How does an antibody grip a patch where greasy side chains lie right beside polar and charged ones? This site on large ribosomal subunit protein bL27 spreads valine, isoleucine and aromatic rings across strands and loops. A binder has to cover them without stripping water from polar groups and leaving those groups unpartnered.

Target sequence: MAHKKGQGSVKNGRDSKPKRRGVKIYGGQAVKQSGIIVVQCGTKYAPGRFVRRASNDFLYATTAGKVYFDQGGKRVNVTPDDATVTTV

Starting antibody Fv: VH: EVQLLESGGGLVQPGGSLRLSCAASGFTDDYAVEMWVRQAPGKGLEWVSGITYNGIYTVYADSVKGRFTISRDNSKNTLYLQMNSLRAEDTAVYYCAYLYFSEDAGFFFRIWGQGTMVTVSS VL: DIQMTQSPSTLSASVGDRVTITCRASQSVSSRLAWYQQKPGKAPKLLIYKASTLESGVPSRFSGSGSGTEFTLTISSLQPDDFATYYCQQSESRITFGQGTKVEIK

Structure prediction before any mutation:
Amino acid sequence: MAHKKGQGSVKNGRDSKPKRRGVKIYGGQAVKQSGIIVVQCGTKYAPGRFVRRASNDFLYATTAGKVYFDQGGKRVNVTPDDATVTTV
Amino acid sequence: EVQLLESGGGLVQPGGSLRLSCAASGFTDDYAVEMWVRQAPGKGLEWVSGITYNGIYTVYADSVKGRFTISRDNSKNTLYLQMNSLRAEDTAVYYCAYLYFSEDAGFFFRIWGQGTMVTVSS
Amino acid sequence: DIQMTQSPSTLSASVGDRVTITCRASQSVSSRLAWYQQKPGKAPKLLIYKASTLESGVPSRFSGSGSGTEFTLTISSLQPDDFATYYCQQSESRITFGQGTKVEIK
Repeated sequence: MAHKKGQGSVKNGRDSKPKRRGVKIYGGQAVKQSGIIVVQCGTKYAPGRFVRRASNDFLYATTAGKVYFDQGGKRVNVTPDDATVTTV
Repeated sequence: EVQLLESGGGLVQPGGSLRLSCAASGFTDDYAVEMWVRQAPGKGLEWVSGITYNGIYTVYADSVKGRFTISRDNSKNTLYLQMNSLRAEDTAVYYCAYLYFSEDAGFFFRIWGQGTMVTVSS
Repeated sequence: DIQMTQSPSTLSASVGDRVTITCRASQSVSSRLAWYQQKPGKAPKLLIYKASTLESGVPSRFSGSGSGTEFTLTISSLQPDDFATYYCQQSESRITFGQGTKVEIK
């Protein structure tokens, strides 16, 4: 078991809009397996690779890794820390 | 073991503002989601707001949207709730709590603070 | 959107009694249901999560059952320490609590 600190990505949720320069392209947030990435009141963000939607629309990682966004910042993905992890 | 300690409650007039703090001590999870849950005197529990550890993603109950702002300062391991335009119905004990998750169990609160009382009265 | 209705609202019981509290959801919450105990002036304490899983350190006289829309919390033999208010909480959609069941000494 490990409770440890990673870095968060600065991302555009239900918060006040960040400045355009405030989006951190190079600072992917570390997450652990089952770690919550996004809290939201709906489907503003969609799950991508190694990310699932919980029943209440929060998004969580299925494996430990680093968060990245694609599809114009609307889809949330994780690059696994363990390179042997595959989808499905 | 994580301990949570709320502070900043008090007596305030309608329309006033107040800022609550929740300091975490002990071993903390950098990926934890923290939430505010309140309880009016003699009433049940009501979820208020939540925030991800990185401070970017927030959610609010409809009853407080636009009036309350949740935030955190990770250098102090402290959660905040800025409450503006307070109303009598905001009178409650405010708790901070850590949100736990698994797909099968859903979301639940294992660790709670002691609460801080907010009274909104003329 | 999911409303949780507890019954009864208040229950009078004696030490040693078997106590059953019911929580009904307006739509299915699967097993995403937790139970809390709260004593006056204190924060809620987690008793049960995943409908029936006992939290560590909670006495075995507490048990939970149910899935979908109907759930029960049972105290097999009520102890003096068990006089408190009990809340169910679902997390299938948002997070909502039942209105509470107060267990009082008869």

All structures and changes in binding here come from computation, and none has been checked by experiment. H: and L: mark the binder's heavy and light chains, each numbered sequentially, while target residues have no prefix. Each variant builds on the best design so far, and its swaps are kept only if predicted binding improves.

Problem: What does L:S91Y do to affinity for the target?

Solution: It sharply reduces predicted affinity. The small serine in CDR-L3 just grazes S55 and N56, and with tyrosine there the complex has no reliable arrangement. There may be too little room for a ring beside this target loop.

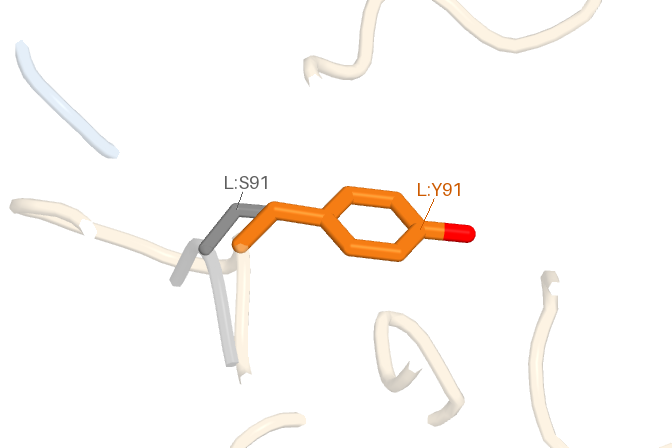
L:S91Y is laid onto the earlier pose, old side chain gray and new orange, with no target residue (blue in other close-ups) near enough to draw. Dashes in these pictures mark polar contacts in a single prediction; some don't hold up in repeat predictions, and the text doesn't count them.

Problem: How does H:Y31N with L:S93I stack up against the best design so far?

Solution: Roughly level in predicted binding, so neither swap is kept. In CDR-H1, tyrosine lies against A30, V31 and K32; asparagine still meets V31 and hydrogen-bonds to the backbone of A30 and K32. Meanwhile, L:I93 gives up serine's faint touch on N56, the binder shifts, and H:M35 leaves F58. Gains and losses may cancel.

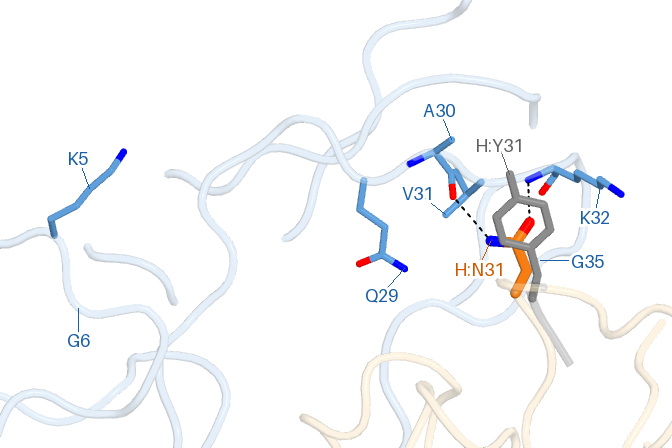
H:Y31N is shown with target residues including A30, V31 and K32.

Problem: What is the binding outcome of H:D30G with H:L99F?

Solution: A large predicted reduction. H:D30 in CDR-H1 has no lasting target partner, while H:L99 in CDR-H3 brushes I36 and F58. The variant cannot be placed with confidence. Phenylalanine may crowd that patch, or glycine may loosen its loop.

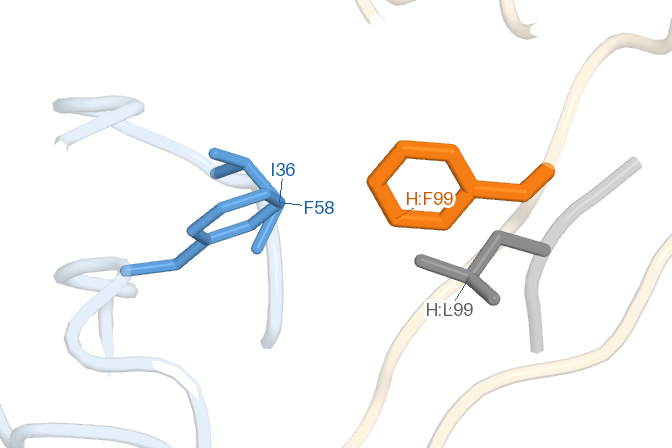
H:L99F appears beside target I36 and F58.

Problem: What do H:N54S and H:I56V together do to affinity?

Solution: They lower it, by prediction. In CDR-H2, H:N54 hydrogen-bonds to Q29, whereas H:I56 has no consistent contact. The new geometry is uncertain, but both side chains get shorter, and serine may fail to reach Q29.

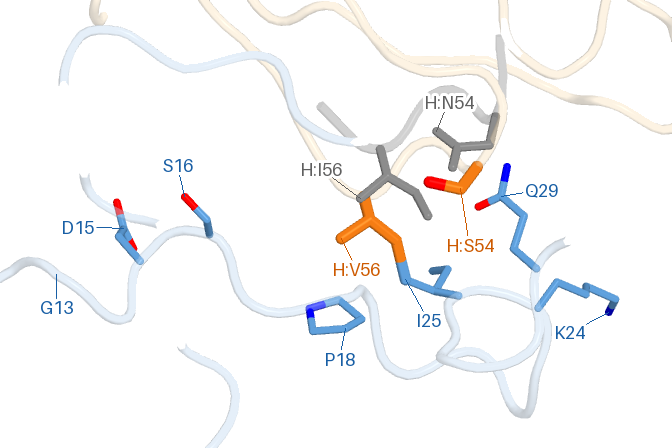
H:N54S and H:I56V are shown with target residues including K24, I25 and Q29.

Problem: How does H:V59K compare with the best design so far?

Solution: Far behind in modelled binding. This CDR-H2 valine nestles among V39, Q40, C41 and F58, and lysine leaves no dependable pose. A long, charged side chain probably suits this snug, largely nonpolar spot poorly.

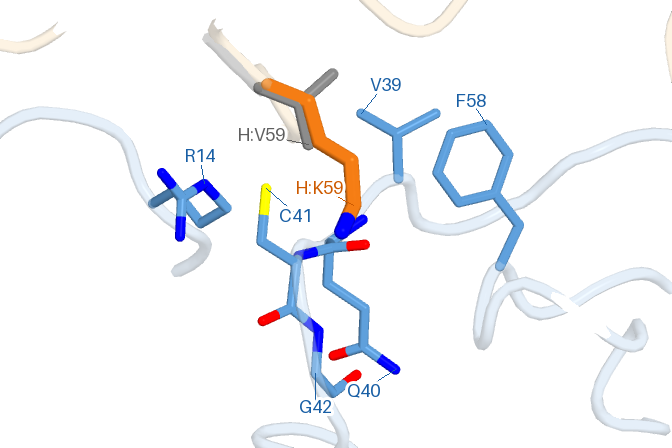
H:V59K is laid onto the earlier pose near target V39, Q40, C41 and F58.

Problem: What follows for binding from H:Y31N with L:R32K?

Solution: A predicted improvement, and both swaps carry forward. Asparagine again trades some of tyrosine's packing for hydrogen bonds to the A30 and K32 backbone. In CDR-L1, lysine hydrogen-bonds to S55, which arginine only skims. Both ends of the site gain polar partners, a plausible benefit, though neither swap is tested alone.

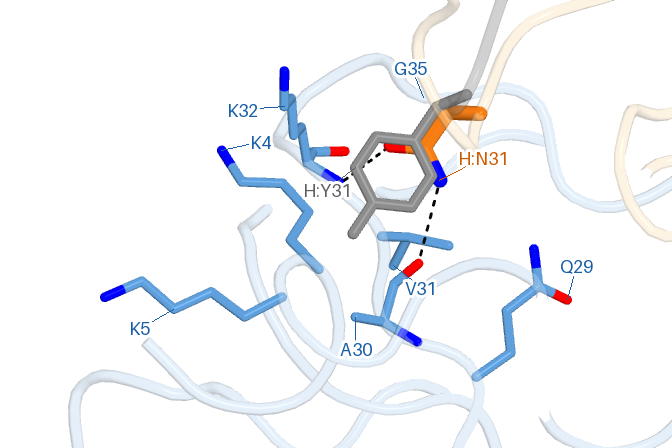
H:Y31N is drawn among target residues including Q29, A30, V31 and K32.

Problem: What do H:N54R and H:F101W do to affinity?

Solution: They cut predicted affinity steeply. Beforehand, H:N54 bonds to Q29 and H:F101 of CDR-H3 rests on I36, A54 and Y60. Afterward, no trustworthy pose emerges. Both replacements are larger, and either could spoil the fit.

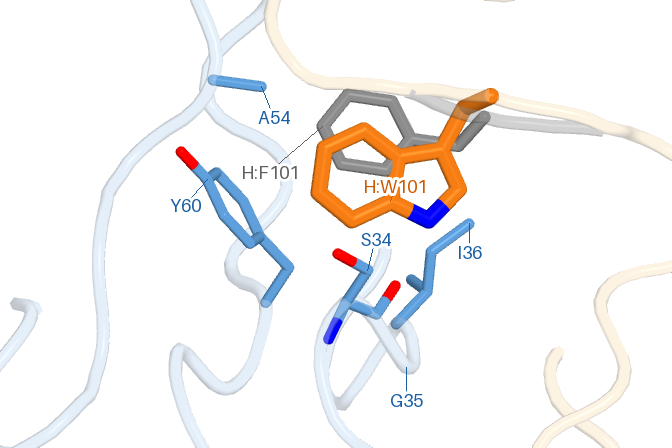
H:F101W is overlaid on the earlier pose near target I36, A54 and Y60.

Problem: Where does H:F101Y alone stand against the best design so far?

Solution: Far behind in computed binding. Adding just a hydroxyl to the ring that covers I36, A54 and Y60 leaves the binder without a clear placement. That oxygen likely lacks either room or a partner to repay the cost of leaving water.

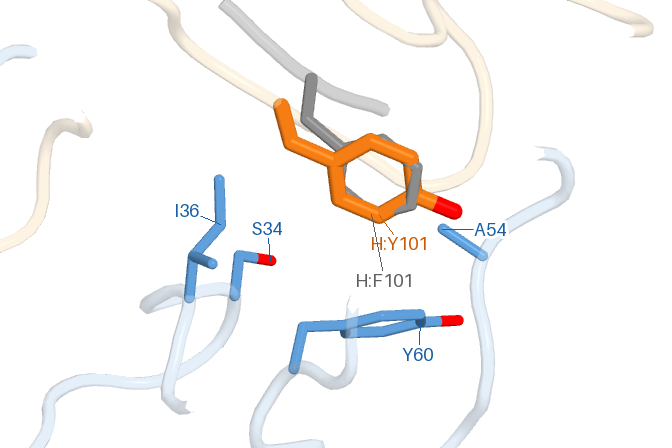
H:F101Y is shown with target S34, I36, A54 and Y60.

Problem: What is the binding outcome of H:N54K?

Solution: A predicted reduction. The hydrogen bond to Q29 disappears, and lysine finds no stable contact in its place. This single swap suggests that asparagine's amide, which can both donate and accept hydrogen bonds, is well matched to the glutamine opposite.

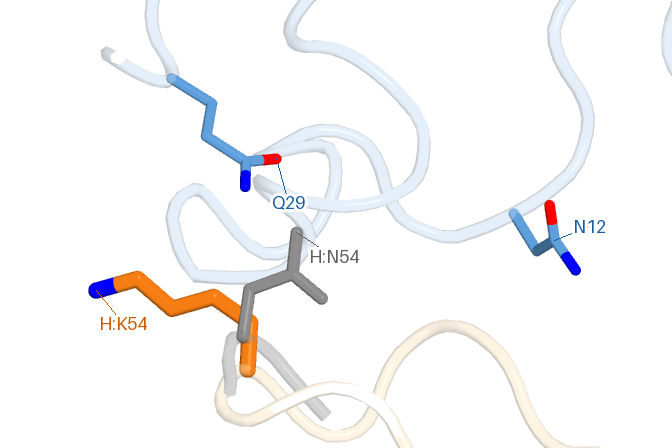
H:N54K appears with target N12 and Q29.

Problem: What happens to affinity with H:F107D and L:K32S?

Solution: It is predicted to fall heavily. H:F107 in CDR-H3 covers I36, A54, N56 and F58, and L:K32 bonds to S55. The variant's contacts are unresolved, but aspartate would bring charge to a greasy patch, and serine may be too short for S55.

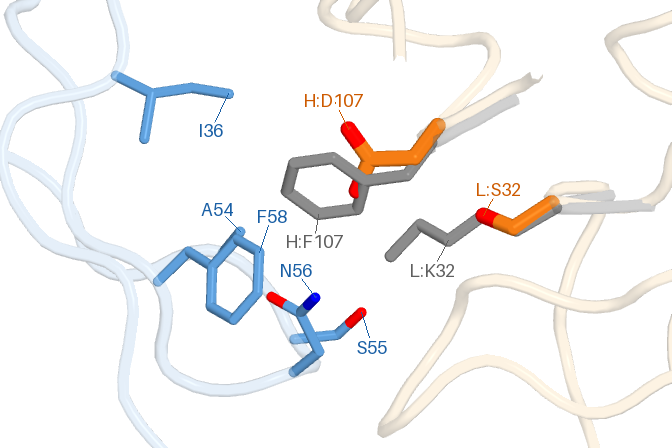
H:F107D and L:K32S are laid onto the earlier pose with target I36, A54, S55, N56 and F58.

Problem: How does H:Y57L with L:R94V measure up to the best design so far?

Solution: Far behind in predicted binding. Leucine in CDR-H2 retains tyrosine's contacts with V38 and Y45, and valine in CDR-L3 still grazes N56 but no longer C41. The larger changes lie elsewhere: the binder shifts, breaking the H:D29 salt bridge to K32, the H:N31 bond to A30 and the H:M35 contact with F58. Either swap could cause that movement.

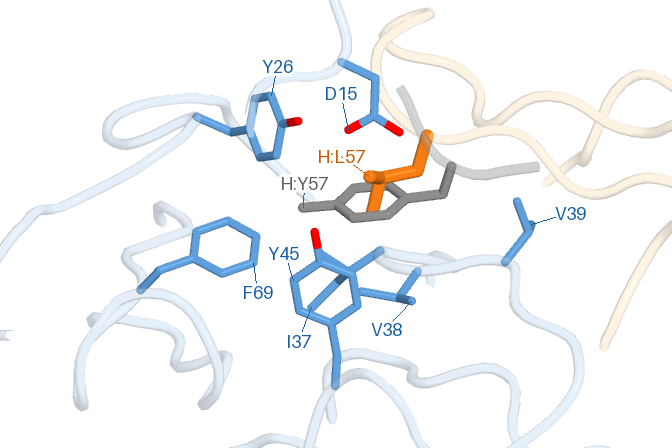
H:Y57L is shown with target residues including V38, Y45 and F69.

Problem: What is the result for binding of H:L99Y with H:E103K?

Solution: A large computed loss, with no settled pose. In CDR-H3, H:E103 forms a salt bridge with R52 and a hydrogen bond to Y60, so lysine would set like charges face to face. Tyrosine might also crowd I36 and F58, which H:L99 only brushes. The two effects cannot be separated.

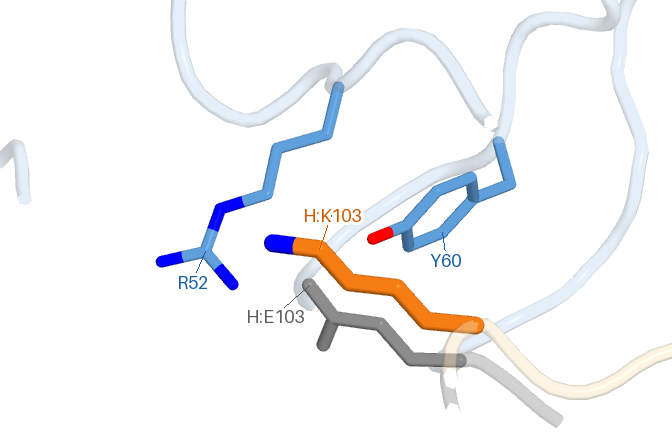
H:E103K is overlaid on the earlier pose beside target R52 and Y60.

Problem: What do H:F107M and L:S93G do to affinity?

Solution: They raise predicted affinity, and both are kept. Methionine stays against N56 and F58 but gives up the ring's contacts with I36 and A54. Glycine in CDR-L3 comes lightly against N56, where serine has no steady hold. These contacts do not readily explain the gain; a flexible side chain or a more pliable loop may ease the fit.

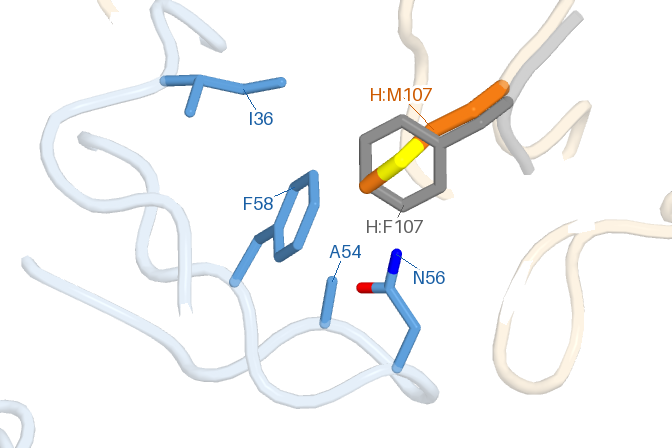
H:F107M is drawn with target I36, A54, N56 and F58.

Problem: How does H:G50Y with H:N54W fare against the best design so far?

Solution: Far behind in expected binding, and its placement is unreliable. H:G50 in CDR-H2 sits just within reach of V39, perhaps with no space for a ring. Tryptophan also removes the amide that bonds to Q29, so either swap may be responsible.

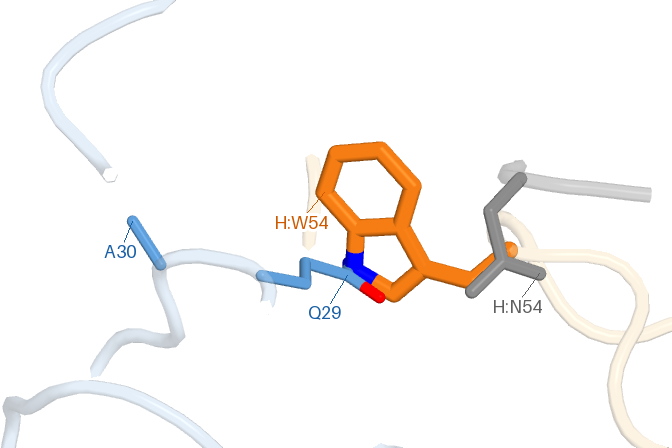
H:N54W is laid onto the earlier pose beside target Q29 and A30.

Problem: What is the binding outcome of H:G50K with L:K32D?

Solution: A steep predicted reduction, without a credible pose. Lysine would put bulk and charge next to nonpolar V39. Aspartate reverses the charge at L:K32 and cannot donate a hydrogen bond to S55 as lysine can. Both are plausible costs.

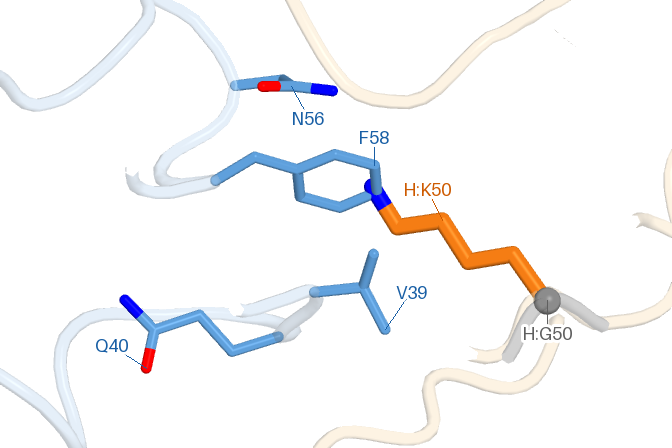
H:G50K is overlaid on the earlier pose with target V39, Q40, N56 and F58.

Problem: What do H:G50I and H:M107K do to affinity?

Solution: They greatly reduce modelled affinity, and the new contacts cannot be read. Isoleucine matches V39 in chemistry but may not fit where glycine does. Lysine resembles methionine in shape, yet brings a charge toward N56 and F58 that could be costly to bury.

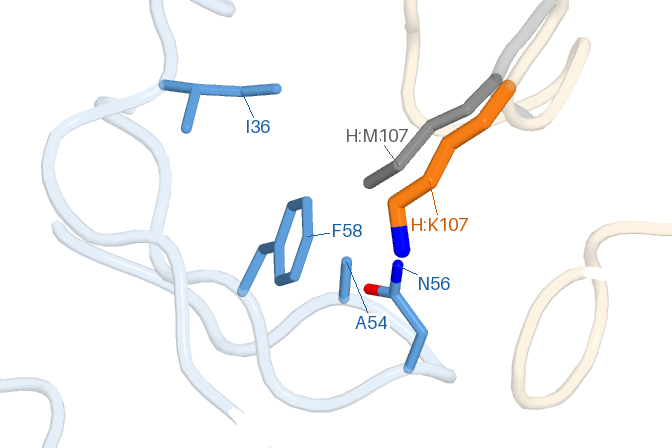
H:M107K is laid onto the earlier pose with target I36, A54, N56 and F58.

Problem: How does H:Y57F stack up against the best design so far?

Solution: Ahead in predicted binding, so the swap is kept. Both rings lie against V38, Y45 and F69, so the contacts alone do not explain the difference. Dropping the hydroxyl probably makes the ring cheaper to bury among these hydrophobic neighbours.

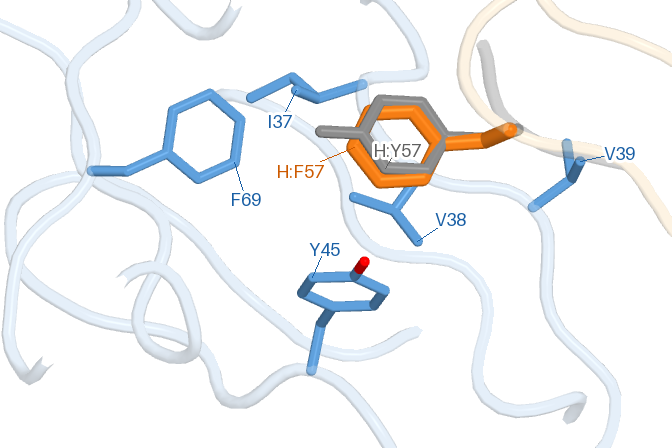
H:Y57F is shown with target I37, V38, V39, Y45 and F69.

The best design overall carries H:Y31N, H:Y57F, H:F107M, L:R32K and L:S93G, and is predicted to bind far better than the start.

Final sequence: VH: EVQLLESGGGLVQPGGSLRLSCAASGFTDDNAVEMWVRQAPGKGLEWVSGITYNGIFTVYADSVKGRFTISRDNSKNTLYLQMNSLRAEDTAVYYCAYLYFSEDAGMFFRIWGQGTMVTVSS VL: DIQMTQSPSTLSASVGDRVTITCRASQSVSSKLAWYQQKPGKAPKLLIYKASTLESGVPSRFSGSGSGTEFTLTISSLQPDDFATYYCQQSEGRITFGQGTKVEIK

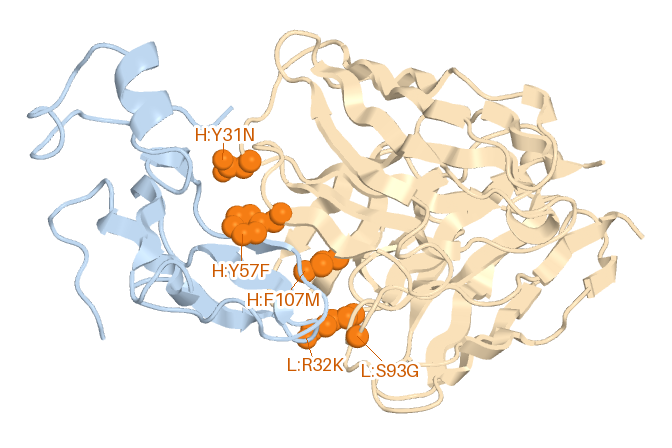
The whole final complex shows the target in pale blue, the binder in pale orange, and side chains changed from the start as orange spheres.

So what does this target want? The predictions favor a nonpolar centre supplied by the heavy chain. H:F101 covers I36, A54 and Y60, and H:F57 meets V38, Y45 and F69; at both positions, a single swap puts phenylalanine ahead of tyrosine. Compact H:V59 lies against V39, Q40 and C41, and uncharged H:M107 against N56 and F58. H:V33, H:M35 and H:T52 add packing, though they are never varied.

Around that centre, the predictions favor polar groups with definite partners: H:N31 with the A30 and K32 backbone, H:N54 with Q29, L:K32 with S55, and the acids H:D29 and H:E103 with K32 and R52 respectively. The backbone of L:E92 also bonds to S55 and N56.

They disfavor lysine at H:V59 or H:N54 and a bulky tyrosine at L:S91. On the weaker evidence of paired swaps, they also argue against enlarging H:G50, putting a ring at H:L99, charging H:M107 or reversing the charge of H:E103.